# Shaping a minibinder against a clam THEM6-like protein

The target is a THEM6-like protein from the clam Ruditapes philippinarum, or possibly one domain of it. Its binding site combines a helical surface of hydrophobic and charged side chains with a neighbouring strand.

Target sequence: MHGFSVGGEREGFLCLPTDTDFNLLLTERCLLRECDFALLKFWTENYVYDALSSRKAELLQSGRYTCFKYPIRVFEGFDIVTKISFIDEKSFYVTQSILRNADKCLCATVLSVHQIVGTKMSTLLGSKSTTLNKSEFENVVITFQEFHSDYFKQVKDSWKGV

Starting minibinder, 88 residues: MPRYLRYHLLRRRFYRSVQRLGRRFRSFSVREAIRLAVAIARRFFPDLSRREIRRIIRRTYRRYFRRPDRSGFRRFLVIVFILLSRRR

Co-folded model of the target and the binder:
């Protein structure tokens, strides 16, 4: 397994007319499609899929949180910066920042949880698990991790108590 | 400029092809899945040799396509696109 880029990996995108609604604004569906492309490229180019394959393991996306603040218009370019912001024994926590090229505005963010199935994180990463550095996003991601790990269980227990 | 636009248009054409094949994926054998992936890849990457395309597709299938459902097959095709795009 190769090391991860500390500052994230940047991928360039262009909003085309077929990606927009009747207001000529990039739709959520099309933005998430591009986020998924950037994720697949990230996992492929950082050899994460190779490492998982050698251990007969898989990634399962177990959650996603999306925050949209500013629109992206038809023919505007934008970058998606994909970064691993936190790792626990079960999952990668990946943040994607959507930056409008013209003014570098942070228009949207996506936080996604990718659970490893079939192996442990310590086995997958080995000594490279120490390359994760803290960032200002880490506290927010830790708060999200606590929410995520509890949310489904609490909903499930609520139904049992009825 | 034209090359940048052409890439994004090509990616849109590729997405449509993936959606169309994903709708038909119900009981593709391994051989059929690879054959269809090669056919699509040759159409989108005509400047790469057929042998190199097939080699990458077979390796990708063995490594990443462990659950043959529609989302898995679509993901497999996108990974193939990513890997072949690096070769151009």
């Amino acid at each position: 397994m190769h090391g991860f880029s500390v500052g994230g990996e940047r991928e360039g995108f262009l909003c085309l007319p077929t990606d927009t609604d009747f207001n000529l604004l990039l739709t959520e569906r099309c933005l998430l499609r591009e986020c998924d492309f950037a994720l697949l490229k990230f996992w492929t180019e950082n050899y994460v899929y190779d490492a998982l394959s050698s251990r007969k393991a898989e990634l399962l996306q177990s959650g996603r949180y999306t925050c949209f603040k500013y629109p992206i218009r038809v023919f505007e370019g934008f970058d998606i910066v994909t970064k691993i912001s936190f790792i626990d024994e079960k999952s990668f926590y990946v943040t994607q920042s959507i930056l409008r090229n013209a003014d570098k505005c942070l228009c949207a963010t996506v936080l996604s949880v990718h659970q490893i199935v079939g192996t442990k994180m310590s086995t997958l990463l080995g000594s490279k698990s120490t390359t994760l550095n803290k960032s200002e996003f880490e506290n927010v991601v830790i708060t999200f991790q606590e929410f995520h790990s509890d949310y489904f269980k609490q909903v499930k227990d609520s139904w049992k108590g009825v | 400029m034209p090359r940048y636009l052409r890439y994004h248009l090509l990616r849109r054409r590729f997405y449509r092809s993936v959606q169309r094949l994903g709708r038909r994926f119900r009981s593709f054998s391994v051989r059929e899945a690879i054959r269809l992936a090669v056919a699509i890849a040759r159409r989108f990457f005509p400047d790469l040799s057929r042998r190199e395309i097939r080699r990458i597709i077979r390796r990708t299938y063995r490594r990443y396509f462990r659950r043959p459902d529609r989302s898995g097959f679509r993901r497999f095709l996108v990974i193939v696109f990513i890997l072949l795009s690096r070769r151009r």

Binder helix 1 runs past the target's strand residues F13 and L14 and its acidic D19 and E34. Helix 3 meets target Y49, D50 and S53, while helix 4 covers target F37, L40 and T44.

All structures and binding changes here are computed, and none is confirmed by measurement. Each mutant is made from the parent sequence, meaning the best design up to that point.

## Helix 1 and its neighbours

What happens when the binder takes R12->V + Y15->F + R75->L? The mutant scores far below the starting sequence and is dropped. It has no reliable bound model, so only the old contacts offer clues. Binder R12 forms salt bridges with target D19 and E34, binder Y15 hydrogen-bonds to the same E34, and binder R75 rests on target L40. Valine and phenylalanine cannot supply those polar links, which may explain the loss.

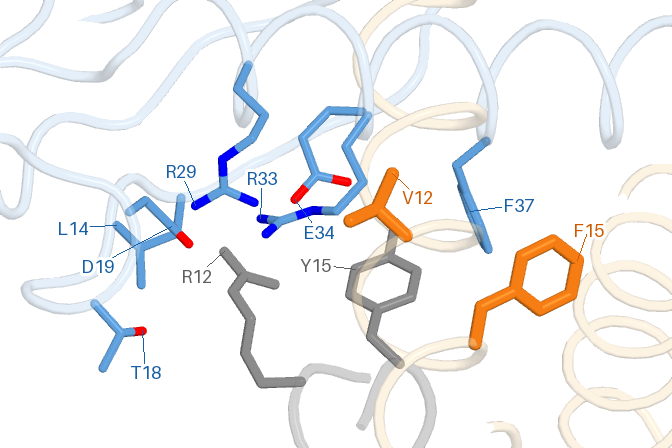
R12->V and Y15->F are overlaid on the parent's pose near target D19, R33 and E34, with old side chains gray, new ones orange and target residues blue. Each close-up shows one of several predicted models, with close polar atoms joined by dashes; some don't hold up in repeat predictions, and the text doesn't count them.

How does Y4->W + H8->N + Y15->E fare? It is predicted to bind better and becomes the parent sequence. Binder W4 gives up tyrosine's hydrogen bond to the target F13 backbone but spreads over G12, F13 and L14. Binder N8 keeps contact with target F13, while E15 loses the hydrogen bond to target E34. Elsewhere, binder L5, Y7 and I82 gain contacts with target L14, F37 and T44, respectively, as R11 and R12 shed some of theirs. Broader packing may outweigh the lost bonds, though no single substitution can take the credit.

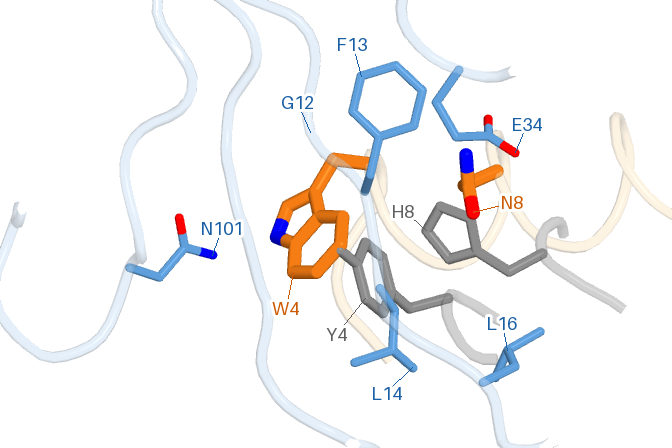
H8->N and Y4->W appear beside target G12, F13 and L14.

What does W4->Y + L5->I + Y64->N do to this new parent? The result is expected to be a weaker binder and is set aside. Binder Y4 touches target G12 and hydrogen-bonds to N101, but no longer covers F13 or L14. Binder I5 still meets target L14. On helix 3, the shorter N64 loses tyrosine's hydrogen bond to target D50 and most of its packing, so reduced aromatic coverage at two places is a plausible cause.

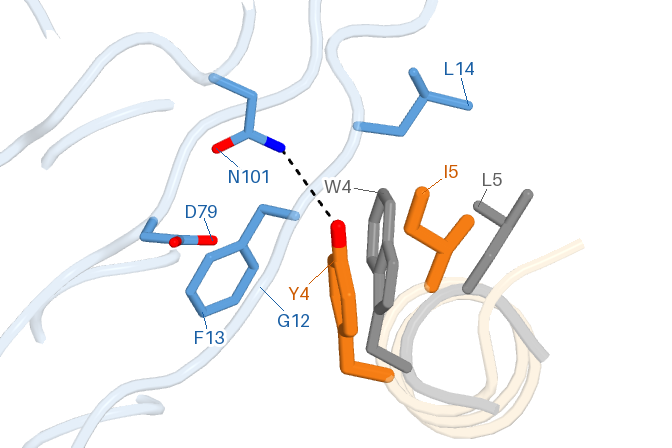
W4->Y and L5->I are shown with target G12, F13, L14 and N101.

## Around the target's helical surface

Where does R11->A + I82->V land? Far below the parent sequence, with no dependable bound arrangement. In the parent, binder R11 pairs with target E34 and lies against F37, while binder I82 nestles among target F37, L40, K41, T44 and E45. Alanine removes the charge and most of the side chain, and valine shortens the hydrophobic reach. Either could matter.

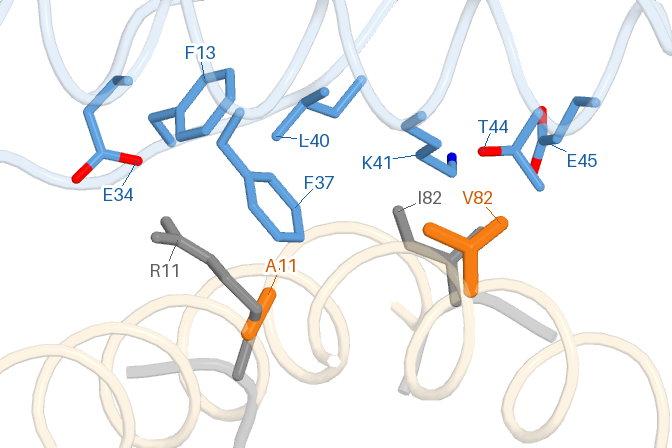
I82->V and R11->A are drawn among target E34, F37, L40, K41 and T44.

And Y7->H + R63->L + R66->K? This mutant is predicted to bind much more weakly. Binder H7 loses tyrosine's packing against target F37. Binder L63 touches target Y49 and S53 but cannot keep arginine's salt bridge to D50, and position 66 goes from marginal contact to nothing consistent. The lost ring packing and charge pair are the likelier costs.

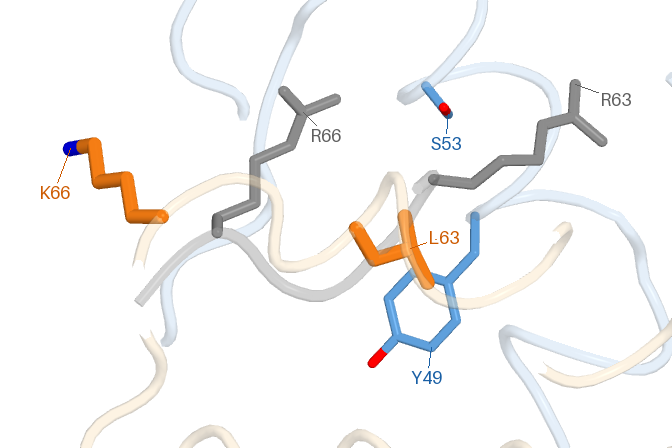
R63->L and R66->K are shown near target Y49 and S53, with the parent overlaid on the mutant's pose.

What follows from W4->E + N8->K + I82->Y? Predicted binding is far worse, and the binder's placement becomes uncertain. Binder W4 and N8 both lie on target F13 in the parent, and charged replacements probably suit that ring poorly. Tyrosine may also be too bulky for the space around binder position 82.

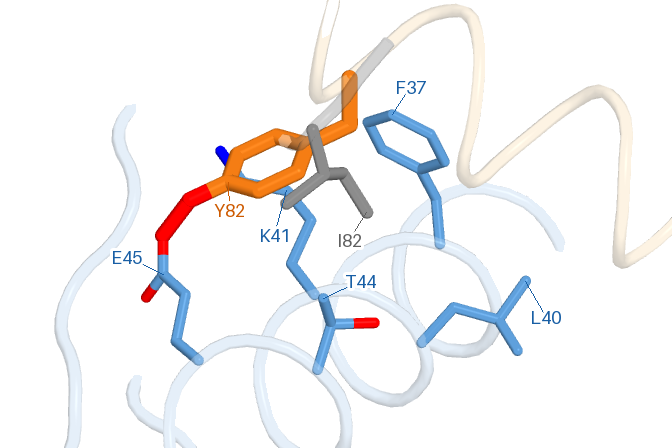
I82->Y is shown against target F37, L40, K41, T44 and E45.

## Helix 1 beside the acidic residues

How does the design respond to Y7->D + R12->G + R75->I? It scores far below the parent sequence and yields no trustworthy complex. The substitutions remove the binder's ring on target F37 and its salt bridge to D19, and alter the side chain on L40. Glycine and aspartate also tend to destabilize helices, so helix 1 itself may suffer.

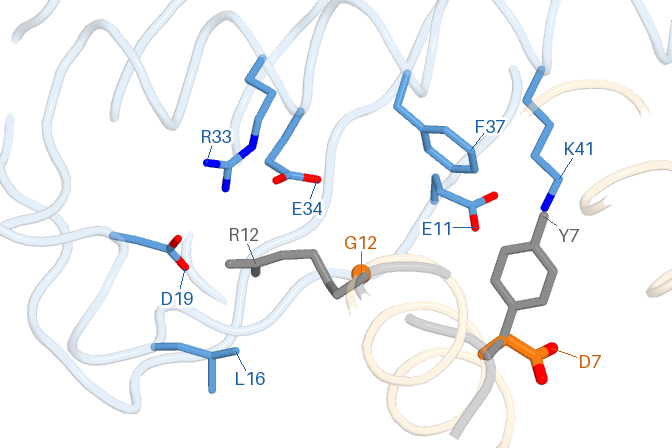
R12->G and Y7->D are overlaid on the parent's pose near target D19, R33 and F37.

Is L9->A + R11->E + R86->K a gain or a loss? It is expected to be a far weaker binder, and its contacts cannot be assigned reliably. In the parent, binder L9 only grazes target L16, and R86 leans on target E45. The strongest suspect is binder E11, which would put a negative charge where arginine pairs with the target's negative E34.

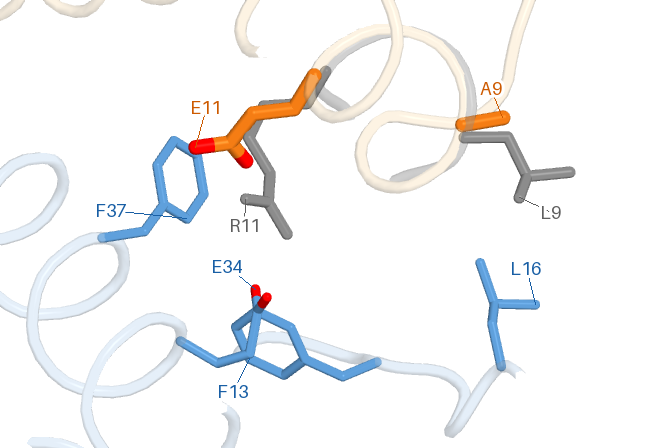
R11->E and L9->A are placed on the parent's pose beside target L16, E34 and F37.

What about N8->D + L9->Y + R75->E? This combination is predicted to bind worse, despite several new contacts. Binder D8 hydrogen-bonds to the target L14 backbone instead of resting on F13, and binder R12 gains links to target L14, L16 and E34. Binder Y9 finds no lasting partner. Target L40 still meets binder E75 but loses binder I79. These contacts do not clearly explain the decline, and extra polar bonds evidently guarantee little.

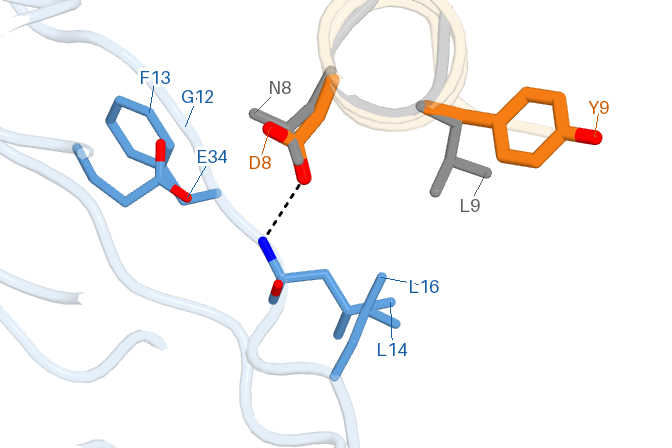
N8->D and L9->Y appear with target F13, L14, L16 and E34.

Which way does R11->Y + G22->V move the design? It scores far below the parent sequence, without a convincing docked structure. Tyrosine at binder position 11 might still pack against target F37, but it cannot form the salt bridge to E34. Binder G22 sits in a loop with no regular target contact, where valine could disturb the fold.

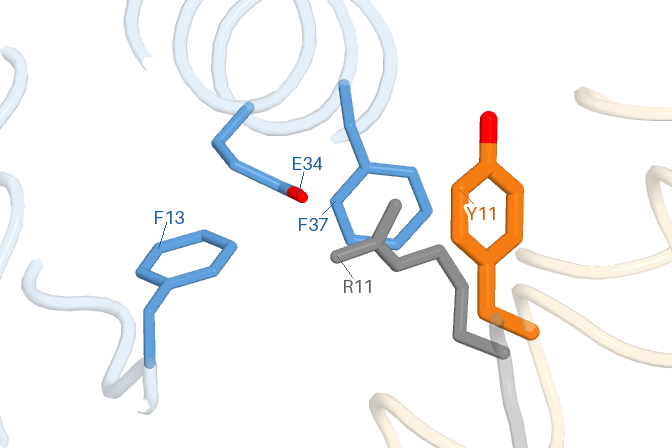
R11->Y is drawn beside target F13, E34 and F37.

## Along the target's strand

What is the effect of W4->E + Y7->H + R66->E? The mutant is predicted to bind far more weakly. Binder E4 finds a salt bridge with target R10 but gives up tryptophan's coverage of the strand. Binder H7 only brushes target F37, and E66 holds no stable contact. The new charge pair seems a poor exchange for the aromatic packing.

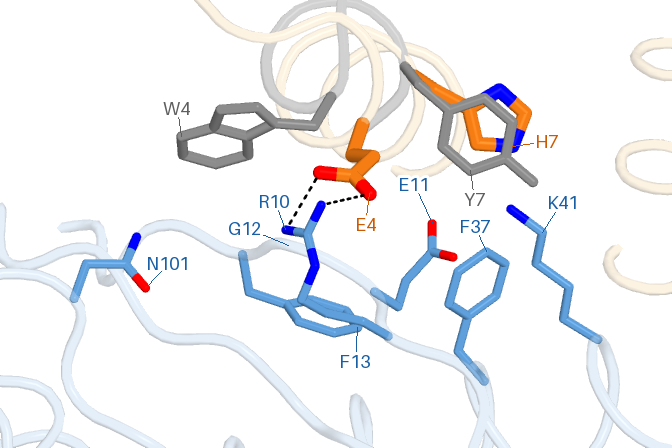
W4->E and Y7->H are shown with target R10, G12, F13 and F37.

How does W4->Q + R86->K compare? It scores below the parent sequence. Binder Q4 packs against and hydrogen-bonds to target E11 and G12, but leaves F13 and L14. Binder K86 loses arginine's contact with target E45, while Y7 gains one with target K41. Polar bonds again appear unable to replace the large ring, although position 86 may share the blame.

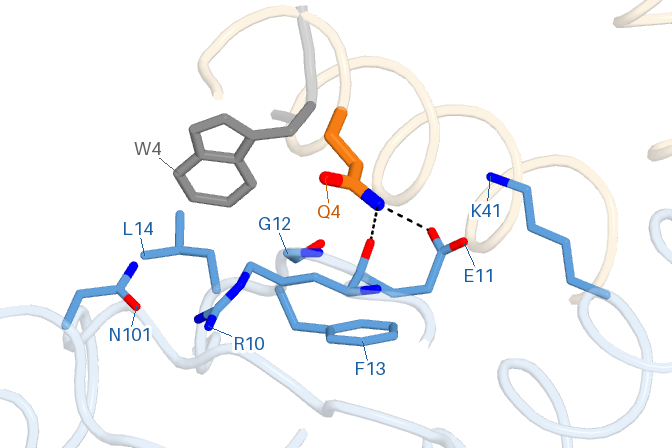
W4->Q appears alongside target E11, G12, F13 and L14.

What comes of R12->Y + L83->M? A much weaker binder is expected, with no well-defined placement on the target. Tyrosine cannot reproduce binder R12's salt bridge to target D19, and methionine puts a more flexible chain where binder L83 meets target T44. The lost charge fits the other mutants that replace R12, though none changes it alone.

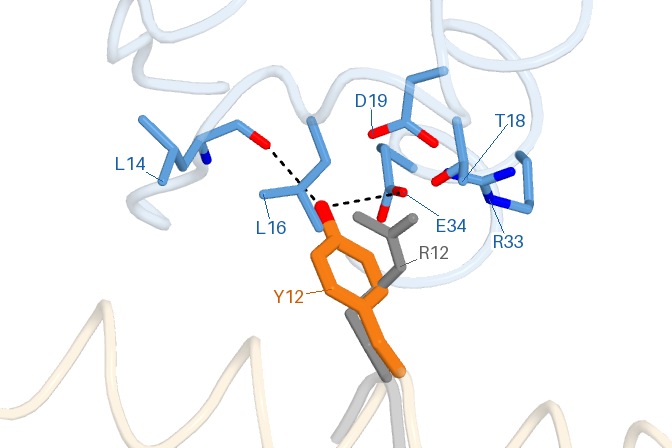
R12->Y is drawn near target L16, D19, R33 and E34.

Where does W4->Y + N8->K + R63->H stand? It is predicted to bind far worse, and the modelled complex is too uncertain to read. Judging from the parent, the binder would offer the target strand a smaller ring and bring a charge near F13. Histidine, shorter than arginine and mostly neutral, is also unlikely to preserve the salt bridge to target D50.

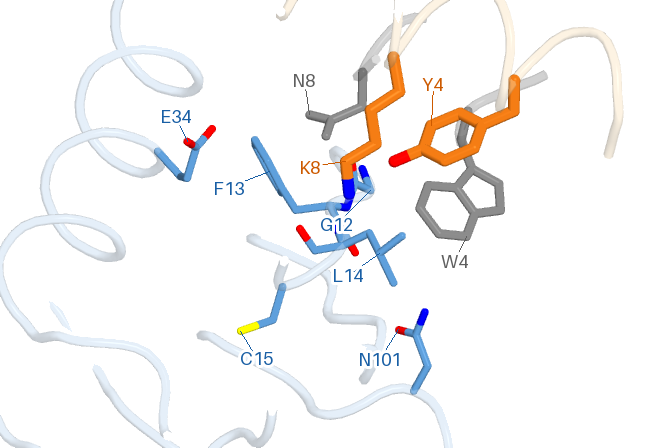
W4->Y and N8->K are overlaid on the parent's pose beside target G12, F13 and L14.

## Helix 4 and the hydrophobic patch

What does W4->T + I82->W + R86->K bring? The mutant scores far below the parent sequence and has no credible bound model. Threonine offers the target strand much less surface, and lysine shortens the reach toward target E45. Tryptophan at binder position 82 may crowd the space between target F37 and T44 that isoleucine occupies.

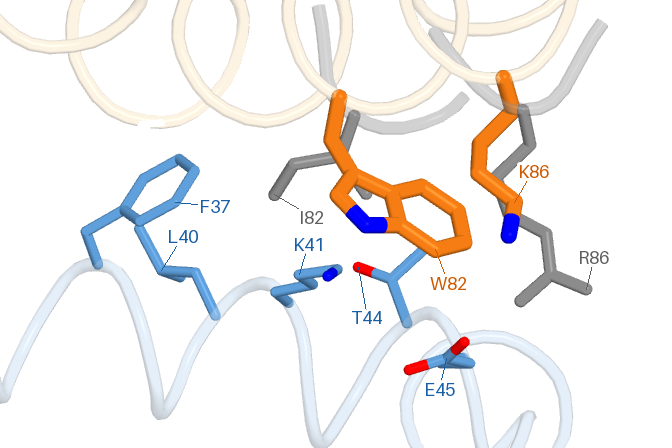
I82->W and R86->K are shown with target F37, L40, K41, T44 and E45.

And how does A33->R + V78->L turn out? It is predicted to bind more tightly, and both substitutions are kept. Binder position 33, on helix 2, has no persistent target contact before or after. Binder V78 touches target F37 and L40, whereas L78 rests on L40 alone. Leucine favors helices more than valine does and might steady helix 4, but the contacts do not explain the gain, and the arginine may contribute.

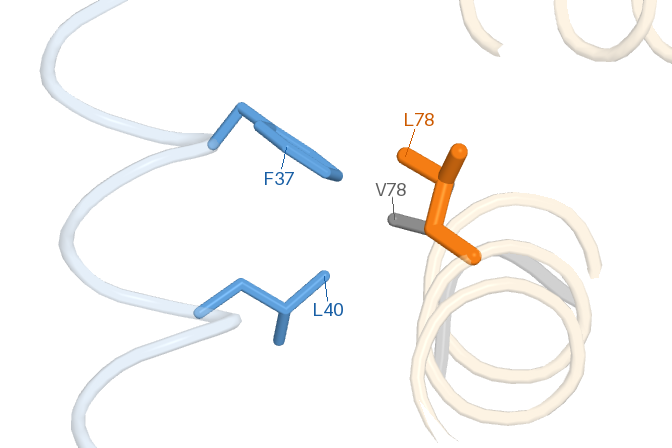
V78->L is drawn against target F37 and L40.

## The whole interface

That mutant is the best design overall. It carries Y4->W + H8->N + Y15->E + A33->R + V78->L, has a confidently modelled interface, and is predicted to bind far better than the start.

Final sequence: MPRWLRYNLLRRRFERSVQRLGRRFRSFSVRERIRLAVAIARRFFPDLSRREIRRIIRRTYRRYFRRPDRSGFRRFLLIVFILLSRRR

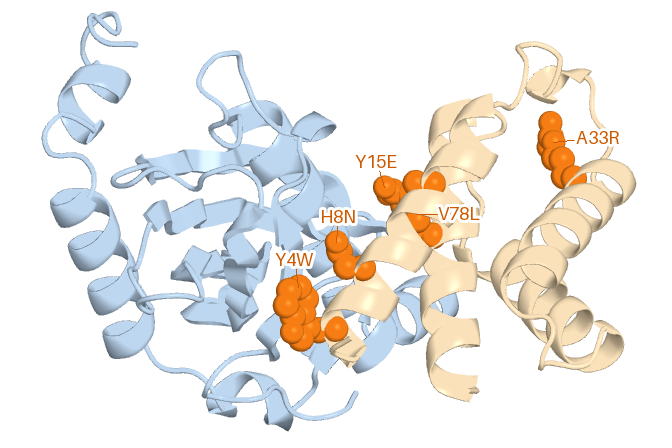
The final complex shows the target in pale blue and the binder in pale orange, with side chains that differ from the start as orange spheres.

What, then, does this target want? Every mutant combines substitutions, so each preference is an inference. On binder helix 1, the predictions favor tryptophan at position 4 over target G12 and F13, tyrosine at 7 against target F37, and arginines at 11 and 12 to pair with target E34 and D19. On helix 3, they favor arginine at 63 and tyrosine at 64 around target D50. On helix 4, they favor medium-sized aliphatic side chains, with binder L78, I79, I82 and L83 covering the patch around target L40 and T44.

The predictions argue against removing or reversing the charges at binder positions 11, 12 and 63, and against replacing I82 with either the smaller valine or a bulky aromatic. They also disfavor giving up W4 for a smaller or charged side chain, even when it offers a new hydrogen bond or salt bridge.